Target, a bacterial DUF1810 domain-containing protein: MRSDGFDLERFVSAQADSYQRVLAELTGGKKQSHWMWYIFPQIAGLGRSDMAQRYAIQSLAEAVAYRQHPILGPRLLTCCGLVVAVEGKTALEILGSGIDVQKFQSSMTLFALTADGESVFSAALDNYFAGEADTQTLVLLRK

Starting minibinder: QSSRSSEEREAAEKRIRSLKRLRKSLKSDAIELILAAEEEGGGGDKKLNRRIEAYFKAIAIVRKQIRKLRKFLKRNQ

All structures and binding effects here are computed predictions, and experiments might show otherwise.

## Trial 1

Glu53Phe + Arg67His changes the binder's second helix, where Glu53 touches target Leu77 and Arg67 hydrogen-bonds to target Asn127. The pair is predicted to diminish binding. No reliable pose emerges, and neither mutation can be singled out. The starting design remains the reference, the best design so far.

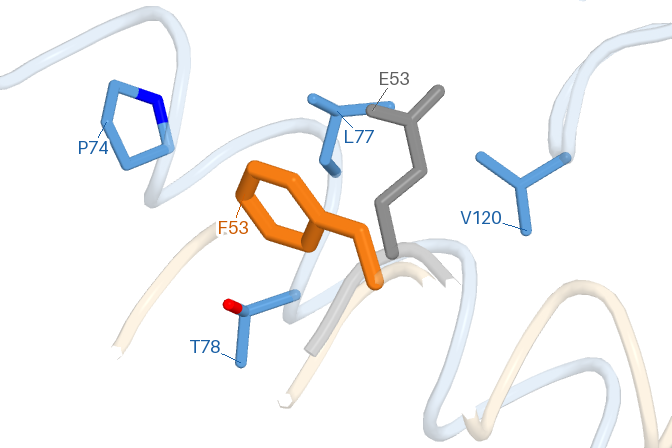
Glu53Phe near target Pro74, Leu77, Thr78 and Val120, with the old side chain gray, the new one orange and target residues blue. These views use one predicted model apiece and draw its polar contacts as dashes; the text counts only contacts that most of the models share.

## Trial 2

Lys27Leu replaces a first-helix lysine that rests against target Ala85. The predicted effect is strongly positive. Leucine keeps that contact, and probably suits the nonpolar spot because it has no charge to bury. This variant becomes the reference.

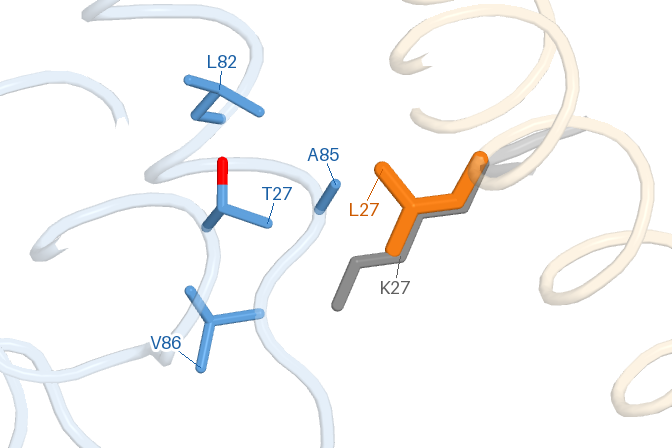
Lys27Leu beside target Leu82, Ala85 and Val86.

## Trial 3

Glu53Tyr + Arg67Ser alters the binder residues that meet target Leu77 and Asn127, respectively. Predicted binding diminishes sharply. Tyrosine still touches Leu77, but serine makes no lasting contact. The lost hydrogen bond may matter, as may the removal of two charges. The reference stays.

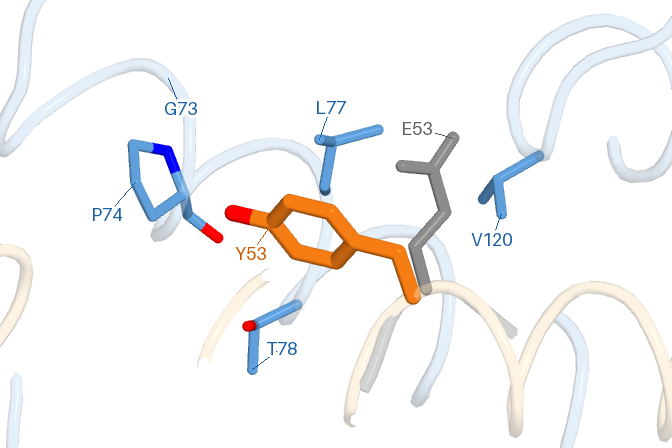
Glu53Tyr near target Pro74, Leu77 and Val120.

## Trial 4

Glu38Thr shortens a first-helix residue that lies against target Tyr19 and Leu23 and hydrogen-bonds to Gln20. The predicted effect is strongly negative, and the mutation is dropped. The complex has no dependable pose; threonine may be too short for the hydrogen bond and too polar to compensate by packing.

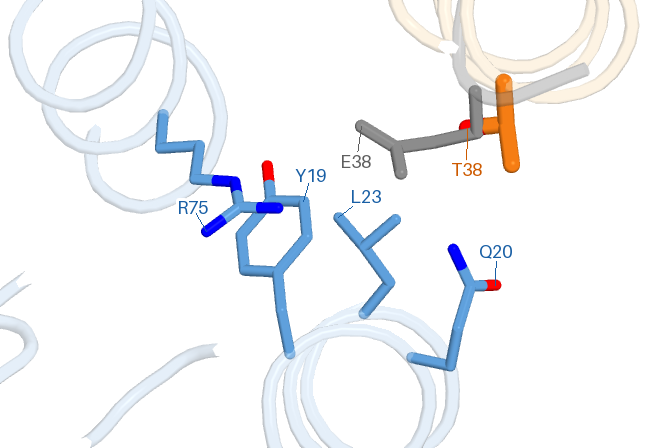
Glu38Thr, overlaid on the earlier pose, near target Tyr19, Gln20 and Leu23.

## Trial 5

Gly43His adds a side chain to the binder's loop, where glycine only grazes target Pro70, Ile71 and Pro74. Predicted binding is essentially unchanged. Histidine settles against Pro70 and Ile71, but contact at this edge apparently adds little. The reference keeps glycine.

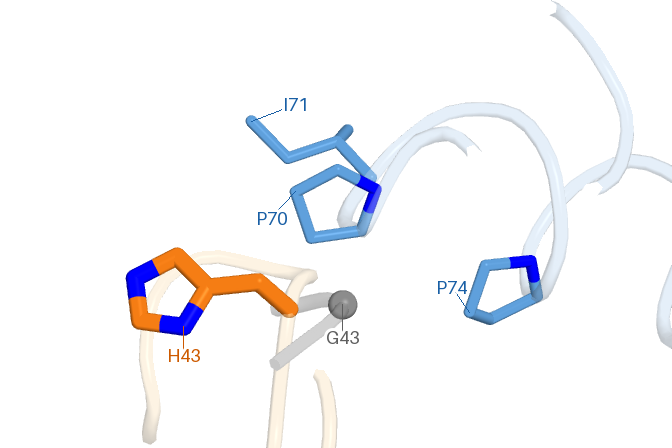
Gly43His beside target Pro70, Ile71 and Pro74.

## Trial 6

In Leu27Ser + Ile34Thr, the original leucine touches target Ala85, and the isoleucine touches target Leu23, Thr78 and Leu82. Together the mutations are predicted to diminish binding greatly, and neither is kept. Serine hardly reaches Ala85, threonine loses Leu82, and several hydrogen bonds disappear elsewhere. Smaller polar side chains likely cover this hydrophobic surface poorly.

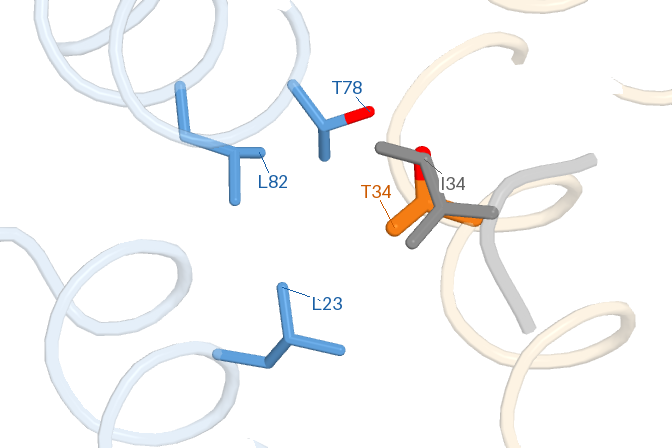
Ile34Thr with target Leu23, Thr78 and Leu82.

## Trial 7

Glu38Tyr puts an aromatic ring where the binder's glutamate meets target Tyr19, Gln20 and Leu23. A large negative effect is predicted, so the reference stands. No trustworthy pose is found. The ring may be too bulky for the space that a flexible glutamate occupies.

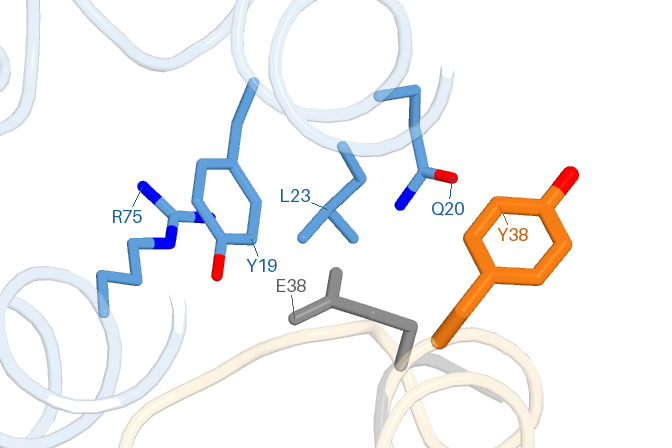
Glu38Tyr, overlaid on the earlier pose, near target Tyr19, Gln20 and Leu23.

## Trial 8

Glu53Ser + Ile59Phe changes second-helix residues that touch target Leu77 and Ala85, respectively. The pair is predicted to diminish binding severely and is discarded. Without a credible pose, the cause is unclear. Every variant lacking Glu53 has fared worse, but each carries another mutation too.

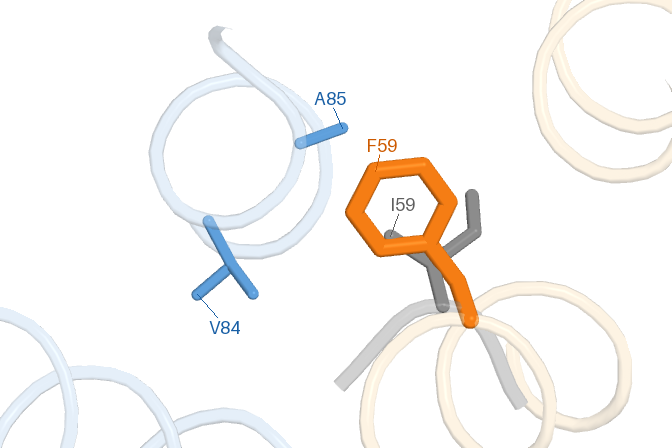
Ile59Phe, overlaid on the earlier pose, near target Val84 and Ala85.

## Trial 9

Asn49Gln + Arg63Tyr also falls on the second helix. Asn49 touches target Pro74, while Arg63 hydrogen-bonds to target Asn127, Tyr128 and the backbone of Val84 and Val86. The pair is predicted to boost binding and becomes the reference.

Glutamine stays on Pro74, and tyrosine lies against Val84, Ala123 and Asn127. The pose shifts: binder Ile31 gains target Leu82 and Ala85, while binder Arg23 loses its salt bridge to target Glu87. Better nonpolar packing may outweigh the lost polar bonds, though neither mutation can be credited alone.

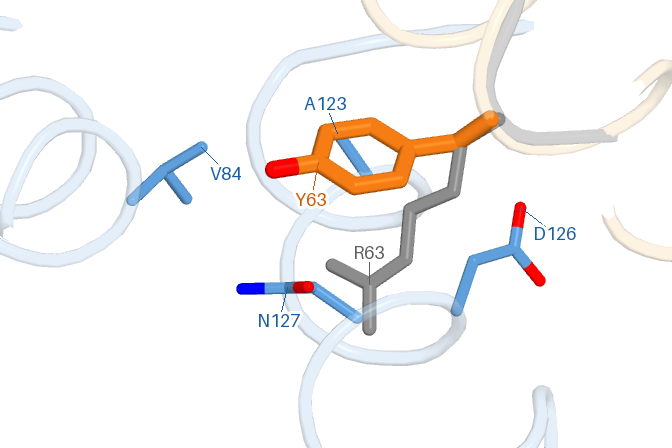
Arg63Tyr near target Val84, Ala123 and Asn127, with the old binder overlaid on the new pose.

## Trial 10

Lys57Ile replaces a second-helix lysine that just brushes target Asp116 and Glu118. The predicted effect is negative, and lysine stays. Isoleucine touches target Ser119, but the pose moves and binder Ile31 loses target Leu82 and Ala85. A positive charge may help beside this acidic loop even without close contact.

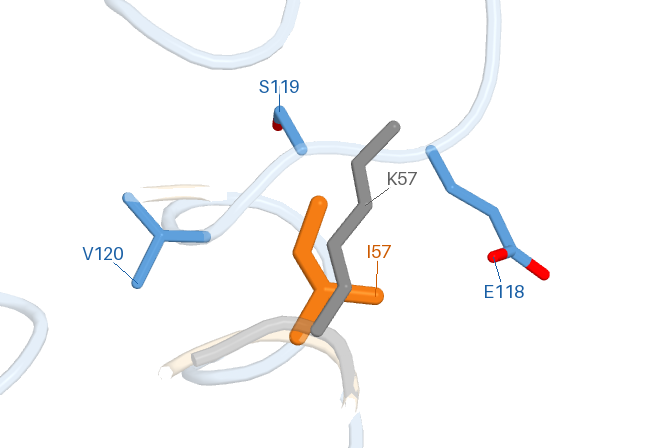
Lys57Ile near target Glu118, Ser119 and Val120, with the old binder overlaid on the new pose.

## Trial 11

Glu38Ile removes a glutamate that now hydrogen-bonds to target Tyr19 and Thr78 and touches Leu23. The prediction is neutral, and the reference is retained. Isoleucine nestles against target Leu23, Thr78 and Leu82, so hydrophobic packing plausibly replaces the hydrogen bonds. Threonine and tyrosine did not manage this, although they were tried in an earlier reference.

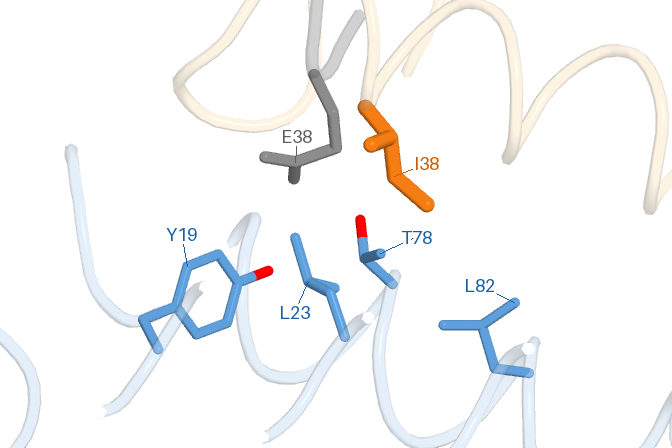
Glu38Ile among target Tyr19, Leu23, Thr78 and Leu82.

## Trial 12

Tyr63Thr shrinks the binder residue that contacts target Val84, Ala123 and Asn127. This is predicted to boost binding, giving a new reference. Threonine touches only Ala123, and the pose shifts: binder Leu27 leaves target Ala85 and gains Gly81, and binder Lys20 reaches target Glu87. The smaller side chain may let the helices seat more comfortably.

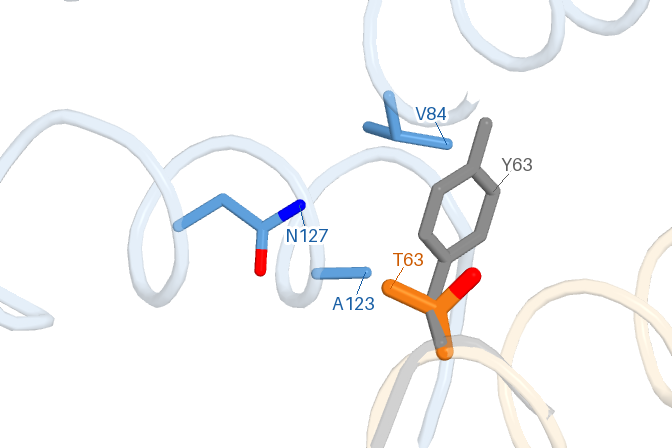
Tyr63Thr near target Val84, Ala123 and Asn127, with the old binder overlaid on the new pose.

## Trial 13

Phe56Leu swaps a second-helix ring that sits against target Leu77, Thr78 and Val120. The effect on predicted binding is large and negative. Leucine keeps Leu77 and Val120 but loses Thr78, as does binder Ile31. The site seems to need the ring's breadth as well as its hydrophobicity, and Phe56 is retained.

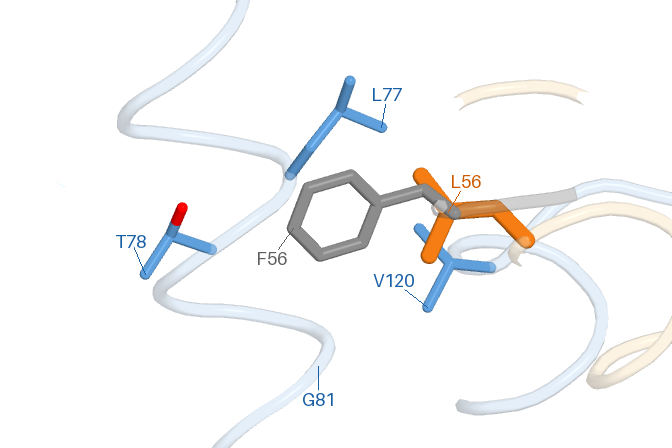
Phe56Leu among target Leu77, Thr78, Gly81 and Val120.

## Trial 14

Arg23Ala truncates a first-helix arginine that leans on target Ala85. It is predicted to diminish binding substantially and is not adopted. Alanine has no stable target contact, and the salt bridge from binder Glu53 to target Arg67 also goes. Arginine's long side chain may help hold the binder in position.

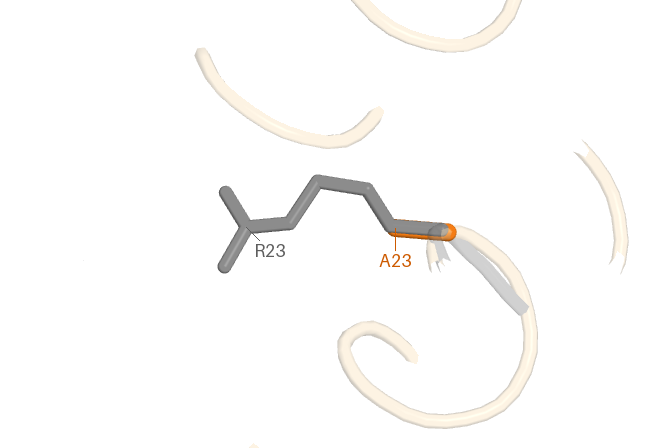
Arg23Ala, with the old binder overlaid on the new pose and no target residue close enough to draw.

## Trial 15

Lys57Ile is now made in the reference carrying Thr63, where the lysine still skims target Asp116 and Glu118. The predicted effect is strongly negative, leaving the reference in place. Isoleucine touches target Glu118 and Ser119, but the binder shifts, separating its Lys20 from target Glu87 and its Leu27 from target Gly81. Again, the local gain seems to cost a better overall fit.

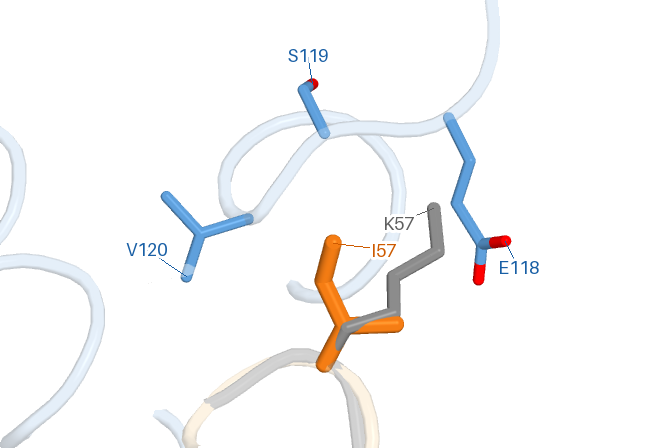
Lys57Ile near target Glu118, Ser119 and Val120, with the old binder overlaid on the new pose.

## Trial 16

Lys24Gln + Lys57Ile removes two binder lysines, the first with no consistent target contact and the second at the fringe of target Asp116 and Glu118. Predicted binding diminishes markedly, and both lysines stay. Gln24 makes no steady contact either, while Ile57 meets target Glu118 and Ser119. The pose moves, pulling binder Ile31 off target Thr78 and Leu82. Given its behavior alone, Lys57Ile could account for the loss.

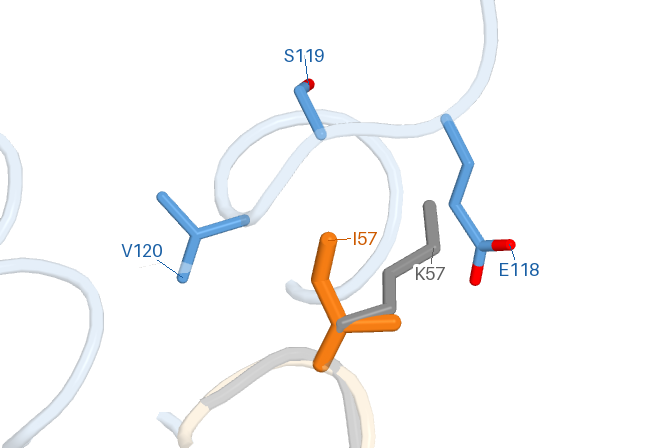
Lys57Ile, from the double mutant, near target Glu118, Ser119 and Val120, with the old binder overlaid on the new pose.

## Trial 17

Leu27Phe + Leu35Arg replaces two first-helix leucines, one against target Gly81 and Leu82, the other against target Leu23. The predicted effect is negative, so the pair is set aside. Phenylalanine keeps both contacts, but arginine loses Leu23. Binder Ile31 also loses target Thr78 and Leu82, and binder Glu38 its salt bridge to target Arg75. Either extra bulk or a charge beside a nonpolar patch could be responsible.

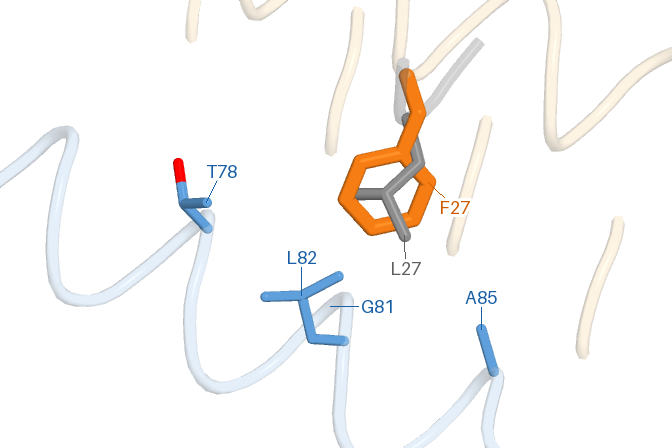
Leu27Phe near target Gly81, Leu82 and Ala85.

## Trial 18

Glu32Ala changes a first-helix residue with no persistent target contact. Predicted binding holds about level. Alanine also stays clear of the target, which probably explains the indifference, and the reference is unchanged.

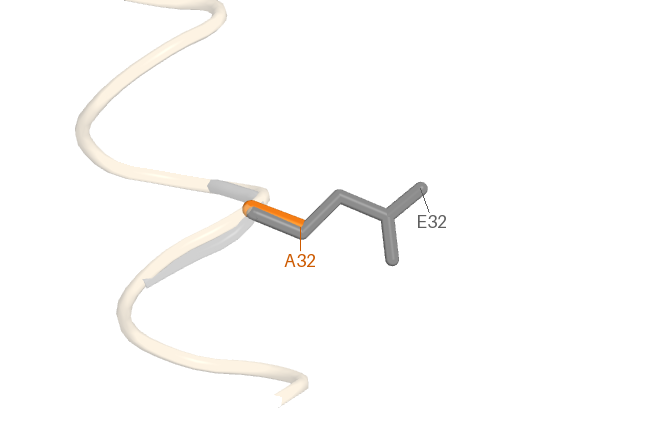
Glu32Ala, with no target residue close enough to draw.

## Final design

The best design is the reference from trial 12, carrying Lys27Leu + Asn49Gln + Arg63Thr: QSSRSSEEREAAEKRIRSLKRLRKSLLSDAIELILAAEEEGGGGDKKLQRRIEAYFKAIAIVTKQIRKLRKFLKRNQ

Its interface is modelled with confidence, and it is predicted to bind far better than the starting design.

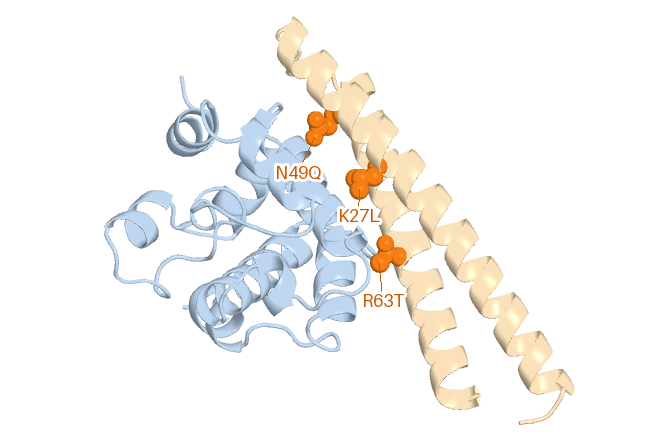
The final complex, with the target pale blue, the binder pale orange and side chains that differ from the start as orange spheres.

## What the target wants

The predictions favor a hydrophobic center. Binder Leu27 and Ile31 cover target Gly81, Leu82 and Thr78, while Ile34 meets target Pro74 and Leu35 meets target Leu23. On the second helix, the aromatic Phe56 spans target Leu77, Thr78 and Val120. At binder position 63, facing target Ala123, a small threonine is preferred to tyrosine.

Around this center, the favored design has complementary charges. Binder Lys20, Lys64 and Arg67 pair with target Glu87, Glu118 and Asp126, and binder Glu38 and Glu53 with target Arg75 and Arg67, respectively. Binder Arg23 and Lys57 are worth keeping despite their modest contacts.

The predictions argue against shrinking Phe56, making positions 27 and 34 both small and polar, or placing isoleucine at 57. Position 38 tolerated isoleucine but not threonine or tyrosine, each in the design where it was tried. Added contact alone, as with histidine at loop position 43, need not improve predicted binding.